Mutating a minibinder against an ECF sigma factor

The target was an RNA polymerase sigma-70 factor of the ECF subfamily from Bacteroidota, or possibly one domain of it.

Target sequence: MKGDYRLLTDVELADMLNQGDNLAFEEIYRRYWAVLYNFARKMLQDNEQAKDIVQDTFTKLYAQIGVLDFQQIKLAPYLYTLVRNAVITLINRNKLKLNYIVSFKDYVNAGECVTDNQVLENEMQRQIDQEIASLPSRMREIFELSRKAHLSRKEIAETTQLSEETVKKQIYNALKILRSKLRAYFF

Starting binder: ELSFEDRKILRNIFRKARVLYRVFGSDGDEDSLREILYDAYEAFSEMVGDGPDPLSFEEFSLAYDLMN

Backbone model:
């Protein structure tokens, strides 16, 4: 028997998928079929439609072998996104099957106060700007060039006379610090 | 079923998540996007109380996509 594909990580399988390895595809199918099926089934209340969506998802994955670089695209988020998009499409055709989500959409549209929304967003943006201002000065400079001036990492590296690797690290570290504060923004 | 107050909580949380996406996740970082949405989900679960969560994270994620 060829190597035991069940022992490979998703990263290892994705590398083999890039190489067109059909056994890697079969192992990915085995790992993800049930969890993707259960996700689709919870939203659709129709077992056959959920099966069809998951099968279609793997057909789409197979069609992307040799097209997408699965080292750049994380496998699990990619598969869940395909299922989510297919479920949304089916919900639009069969709106009655997910009535409480449809009711929520109608509620949001009917009861929204536009002035209160702008005040909430402005206050939240001000709080985020305060957290950005609290970053170490070099990291803040690099982060603001990325987010406010919309410079690429290459352009930032040229402007700051740093390597692209250093710029990437500084942006990553800024996001890590800011994420530690994200939870408070929802309260 | 979501109550009127739970729907209001959910709407406000989705709006806050959208603002955070504009600042932190808009550059195509899928991990940042998922982390923002997970943090939003945890906040929603705390605000609706100690009972069983009315939505799974996957249902919450779908609702976010439909509203945004």
């Amino acid at each position: 028997m060829k190597g035991d594909y069940r022992l490979l990580t998703d990263v290892e399988l994705a590398d083999m998928l890039n190489q067109g390895d059909n056994l890697a595809f079969e192992e990915i199918y085995r790992r993800y079929w049930a969890v993707l099926y259960n996700f689709a089934r919870k939203m659709l209340q129709d077992n056959e439609q959920a099966k069809d969506i998951v099968q279609d998802t793997f057909t789409k994955l197979y069609a992307q072998i040799g097209v997408l670089d699965f080292q750049q695209i994380k496998l699990a988020p990619y598969l869940y996104t395909l299922v989510r998009n297919a479920v949304i499409t089916l919900i639009n055709r069969n709106k009655l099957k997910l009535n409480y989500i449809v009711s929520f959409k109608d509620y949001v549209n009917a009861g929204e106060c536009v002035t209160d929304n702008q005040v909430l967003e402005n206050e939240m943006q001000r709080q985020i700007d305060q957290e950005i201002a609290s970053l170490p000065s070099r990291m803040r400079e690099i982060f603001e060039l990325s987010r406010k001036a919309h410079l690429s990492r290459k352009e930032i590296a040229e402007t700051t006379q740093l390597s692209e690797e250093t710029v990437k690290k500084q942006i990553y570290n800024a996001l890590k610090i800011l994420r530690s504060k994200l939870r408070a923004y929802f309260f | 079923e979501l109550s009127f107050e739970d729907r209001k909580i959910l709407r406000n949380i989705f709006r806050k998540a959208r603002v955070l996406y504009r600042v932190f996740g808009s550059d195509g970082d899928e991990d940042s996007l998922r982390e923002i949405l997970y943090d939003a989900y945890e906040a929603f679960s705390e605000m609706v109380g100690d009972g069983p969560d009315p939505l799974s994270f996957e249902e919450f994620s779908l609702a976010y996509d439909l509203m945004n």

Nothing here was measured: every structure and every effect on binding is a prediction.

The first mutant changed the binder from E to D at position 46 and E to K at position 58, and was predicted to leave binding about the same. The shorter D46, in the second helix, lost the salt bridge to target R183 and the contact with F187. In the third helix, K58 traded target F39 for L44 and Q45 as the binder shifted. The starting design remained the parent sequence.

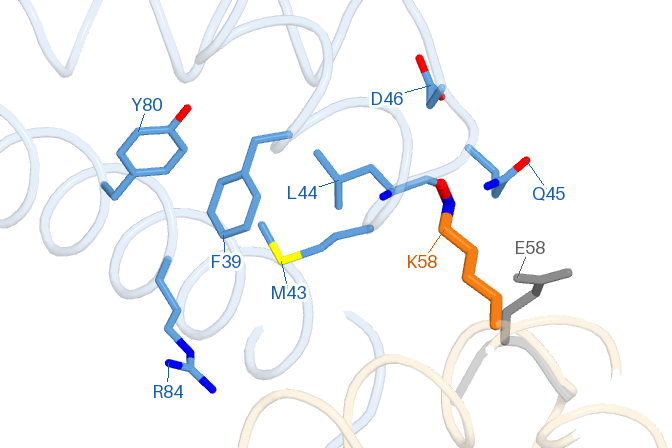
E to K at position 58 near target F39, L44 and Q45, with the old side chain gray, the new one orange and target residues blue. Each close-up shows one of several predicted models, with close polar atoms joined by dashes; the text counts only contacts that most of the models share.

Combining A to K at position 17, I to L at 36, S to E at 61 and L to D at 62 was predicted to diminish binding sharply. No reliable complex emerged. A17 had rested against target F186, and L62 against M43 and I88, so charges at these greasy contacts may have been costly.

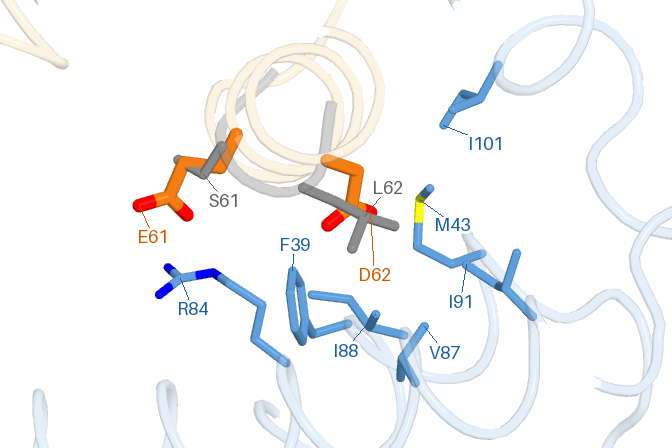
L to D at position 62 and S to E at 61, overlaid on the parent pose near target M43, R84 and I88.

Next came L to E at position 20, F to W at 24, E to Q at 46 and M to Y at 47, which together were predicted to diminish binding greatly. The pose was uncertain, but L20 had sat among target M124, I128, L182 and F186, where a carboxylate would have been hard to bury.

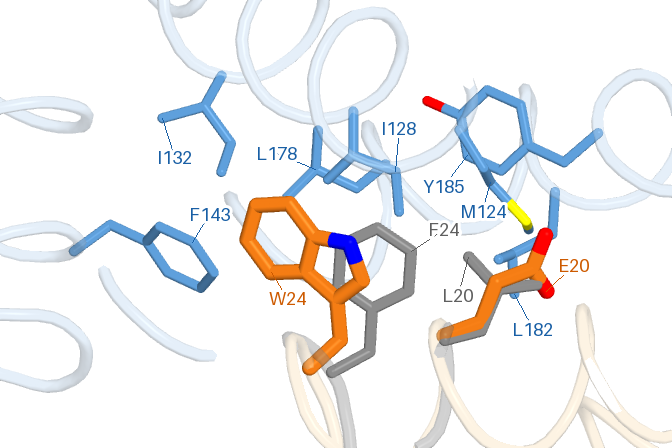
F to W at position 24 and L to E at 20, overlaid on the parent pose near target M124, I128 and L182.

A mutant with F to D at position 4, I to L at 9 and F to L at 24 was predicted to diminish binding. It gave up aromatic rings that had met target Y107 (from F4) and I128, L175, L178 and L182 (from F24). Without a dependable pose, the loss could not be assigned to either.

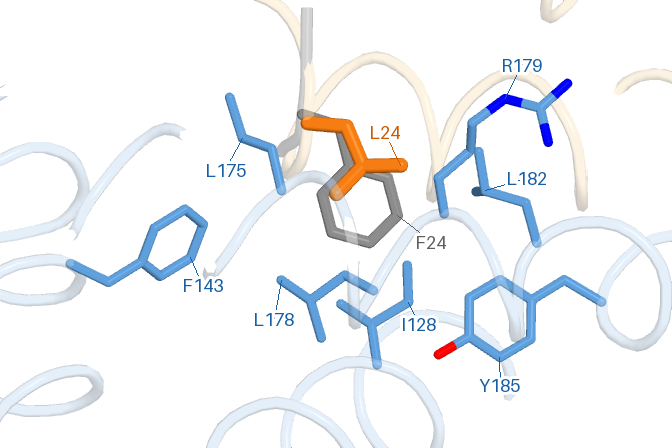
F to L at position 24, overlaid on the parent pose near target I128, L175, L178 and L182.

With R to T at position 11 and E to D at 59, predicted binding hardly moved. T11 only grazed target V108, where the arginine had rested, while D59 found a salt bridge to target K97 in a shifted pose. Loss and gain may have cancelled, and neither mutation was kept.

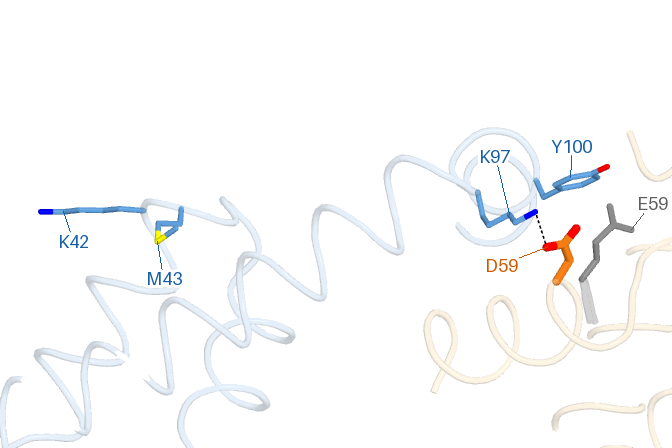
E to D at position 59, with target K42, M43, K97 and Y100.

Changing I to A at position 13, A to Y at 17, V to K at 19 and D to Y at 65 was predicted to diminish binding, and left the placement uncertain. I13 and A17 had both touched target F186, so shrinking one and enlarging the other may have spoiled the fit. The mutant also replaced V19, beside target E121 and M124, and removed D65's salt bridge to target R84.

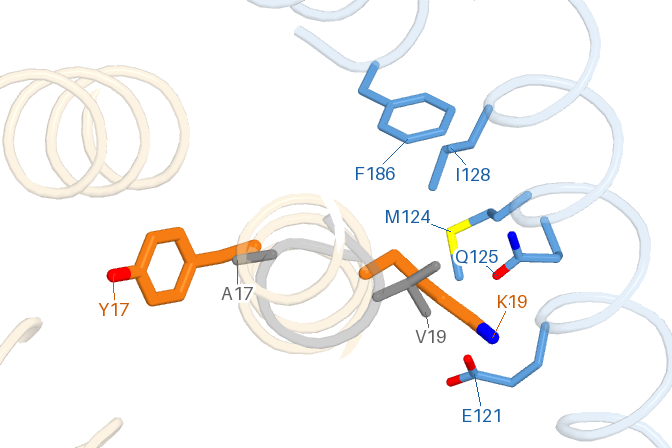
V to K at position 19 and A to Y at 17, with target E121, M124 and F186.

The pair R to A at position 15 and L to I at 20 was predicted to diminish binding severely, with no trustworthy pose. R15 had formed a salt bridge with target E112 and a hydrogen bond with N117, neither of which alanine can make. Isoleucine kept position 20 hydrophobic but changed its shape.

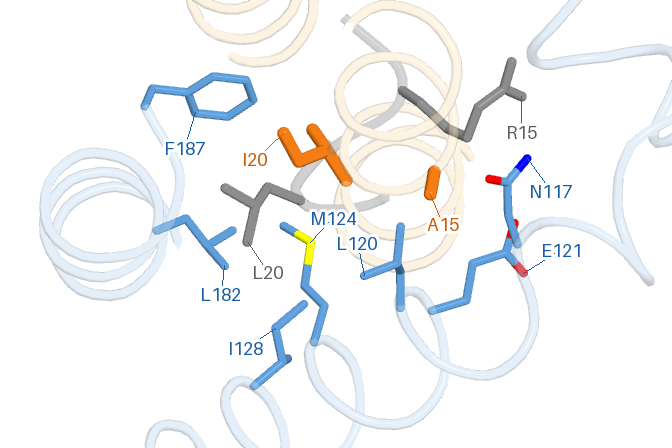
L to I at position 20 and R to A at 15, with target N117, E121, M124 and L182.

On its own, R to M at position 7 was predicted to boost binding. This first-helix methionine kept the contacts with target F104 and Y107 and added S103, while binder R11 settled against the same rings. An uncharged, flexible chain probably suited this aromatic patch, even though salt bridges from binder R18 and E35 were lost. This became the parent sequence.

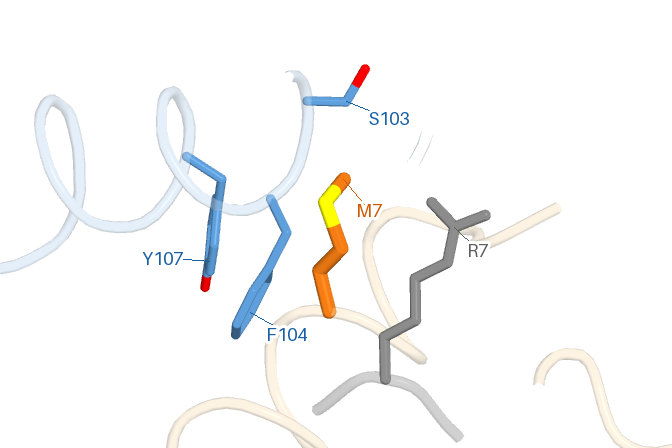
R to M at position 7, with target S103, F104 and Y107.

Mutating E to I at position 1, D to T at 31 and R to Y at 34 was predicted to diminish binding steeply, and gave no credible complex. E1 and D31 had only brushed the target, and R34 had lain against target F39, near the like charge of K42. These contacts did not explain so large a drop.

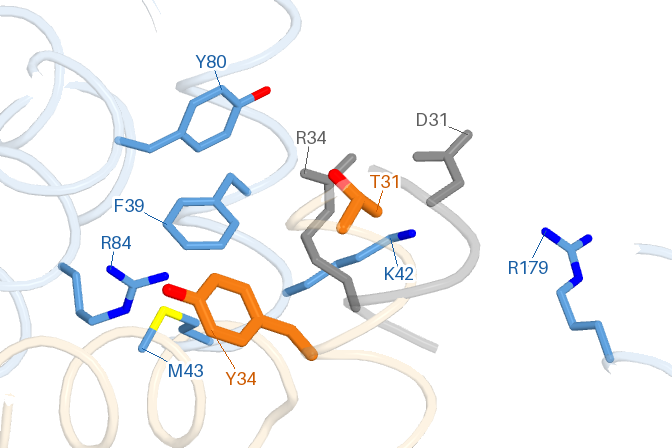
D to T at position 31 and R to Y at 34, overlaid on the parent pose near target F39, K42 and R179.

Together, L to M at position 2, V to S at 23, F to L at 24 and E to N at 35 were predicted to boost binding. At the end of the first helix, S23 gained a hydrogen bond to target Q125, and L24 nestled against F143 and L178 while keeping the backbone hydrogen bond to R147. M2 stayed on target Y100, and N35 met R179. All four were carried forward. Leucine at 24 had also appeared in a weaker mutant, so its effect apparently depended on its company.

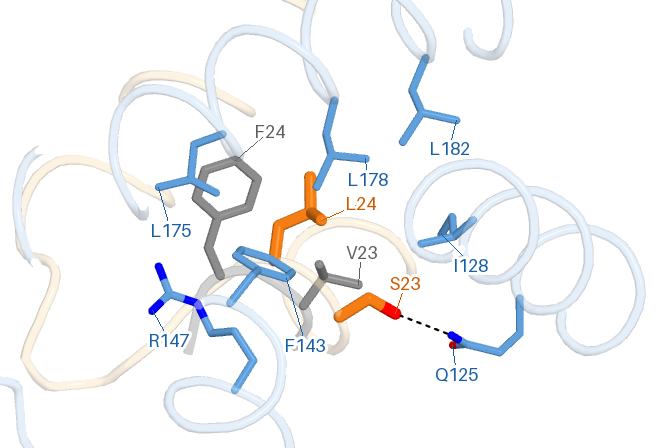
F to L at position 24 and V to S at 23, with target Q125, F143, R147 and L178.

A mutant carrying R to Q at position 22, E to R at 59, S to G at 61 and L to I at 62 was predicted to diminish binding heavily. Q22 lost the salt bridge to target E121. In the third helix, R59 moved from target L96 and K97 to Y100, G61 let go of M43, and I62 left I88 and I91 for L98. The shifted binder also lost contacts with target F104, so the damage may have been spread widely.

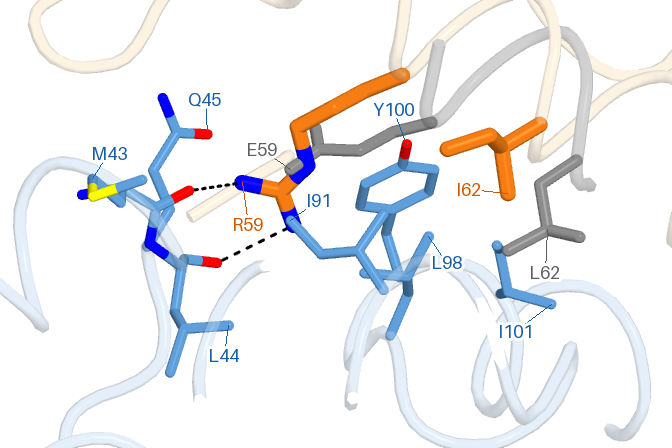
E to R at position 59 and L to I at 62, with target I91, L98 and Y100.

The combination of L to I at position 20, S to R at 26 and L to E at 62 was predicted to boost binding, and became the parent sequence. As the pose shifted, I20 kept target I128, L182 and F186 and exchanged Y185 for M124. R26, in a loop, added a hydrogen bond to target S146 despite the like charge of R147, and E62 lay against L98. Isoleucine's success in this setting suggested that losing R15 had caused the earlier drop.

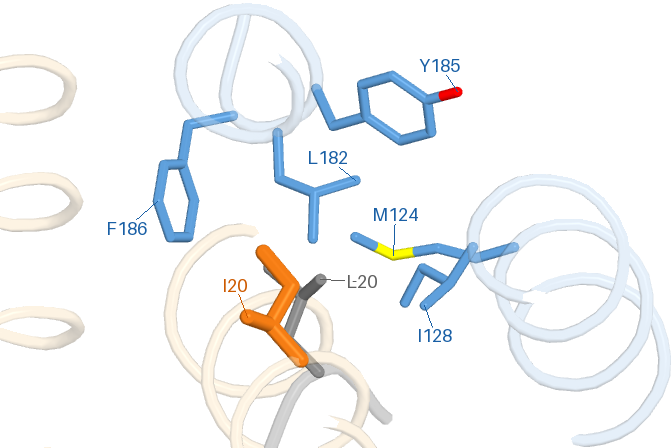
L to I at position 20, with target M124, I128, L182, Y185 and F186.

Switching M to K at position 7 and R to L at 26 left predicted binding essentially unchanged. K7 moved from target Y100, I101 and F104 to Y107, while binder M2, L10 and R11 took up F104, perhaps compensating. L26 lost the hydrogen bond to target S146 but still leaned on R147, without the repulsion. The parent sequence stayed.

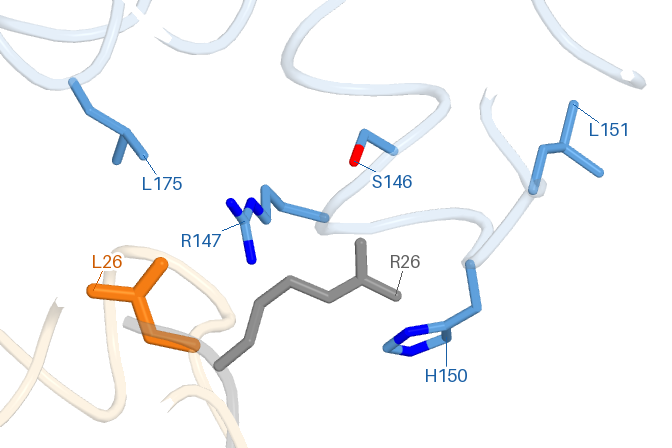
R to L at position 26, with target S146, R147 and L151.

Two second-helix mutations, S to V at position 32 and V to I at 48, were predicted to boost binding, and both were kept. S32 had only skimmed target L175, whereas the hydrophobic V32 sat against it. That was the likelier source of the gain, though I48, which made no lasting target contact, could have helped the fold.

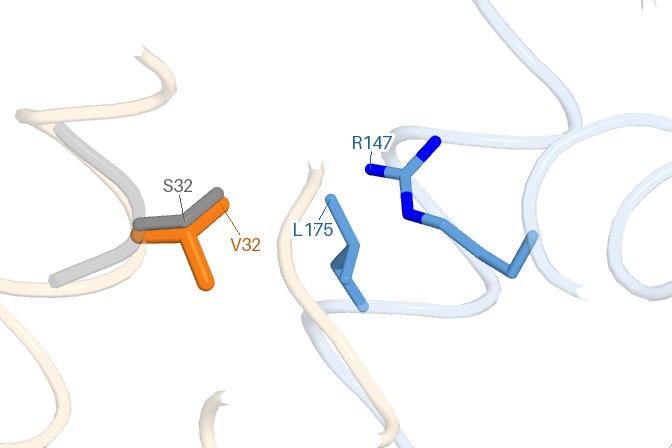
S to V at position 32, with target R147 and L175.

Replacing E with S at position 1, R with L at 11, R with A at 26 and D with A at 53 was predicted to diminish binding drastically. R11 had bonded to target N109 and E112, R26 to S146 and the backbone of L151, and D53 to K97. None of the new residues held the target, and the pose moved. Each arginine had been replaced before with little net effect, so the combined loss of polar links may have been what mattered.

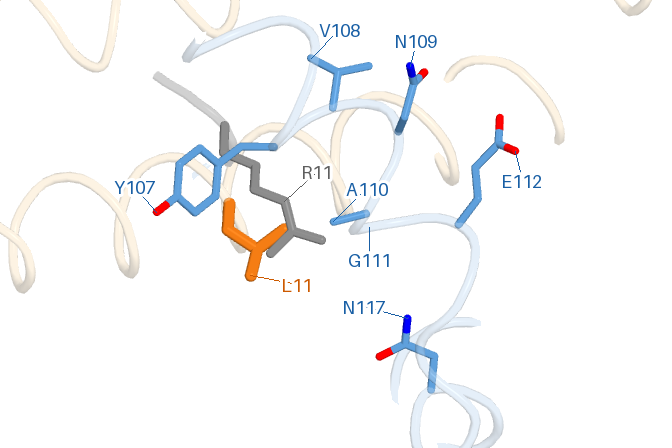
R to L at position 11, with target V108, N109 and E112.

The best design was the one that added V32 and I48. It had a confidently modelled interface and was predicted to bind far better than the start.

Final binder: EMSFEDMKILRNIFRKARVIYRSLGRDGDEDVLRNILYDAYEAFSEMIGDGPDPLSFEEFSEAYDLMN

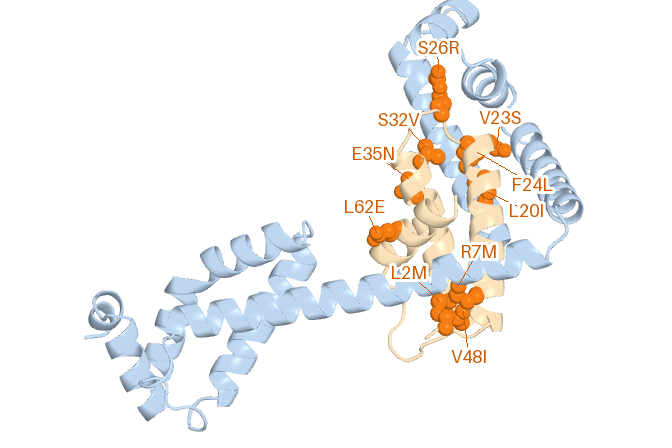
The final complex, with the target pale blue, the binder pale orange and side chains that differ from the start as orange spheres.

For this target, the predictions favored a hydrophobic center: binder I20 and L24 against the target surface formed by M124, I128, F143, L178 and L182, with V32 on L175. Binder I13, A17, A40, A43 and M47 covered target F186 and F187, and binder F4 and M7 met the patch of target I101, F104 and Y107. Methionine at 7 had the cleanest support, since it was tested alone, although lysine was later tolerated in a double mutant.

Around that center, the models favored matched polar partners: arginines at binder positions 11, 15, 18 and 22 toward the target's acidic stretch from E112 to E121, serine at 23 for target Q125, and a long side chain at 26 beside target R147. Acidic residues at binder positions 29, 39, 42, 53 and 59 paired with target R147, R179, R183 and K97.

The predictions argued against a charge at binder position 20, bulky residues at 17, aspartate at 4, removing R15 or R22, and stripping several polar links at once. These warnings all came from mutants with more than one mutation, so each remained an inference.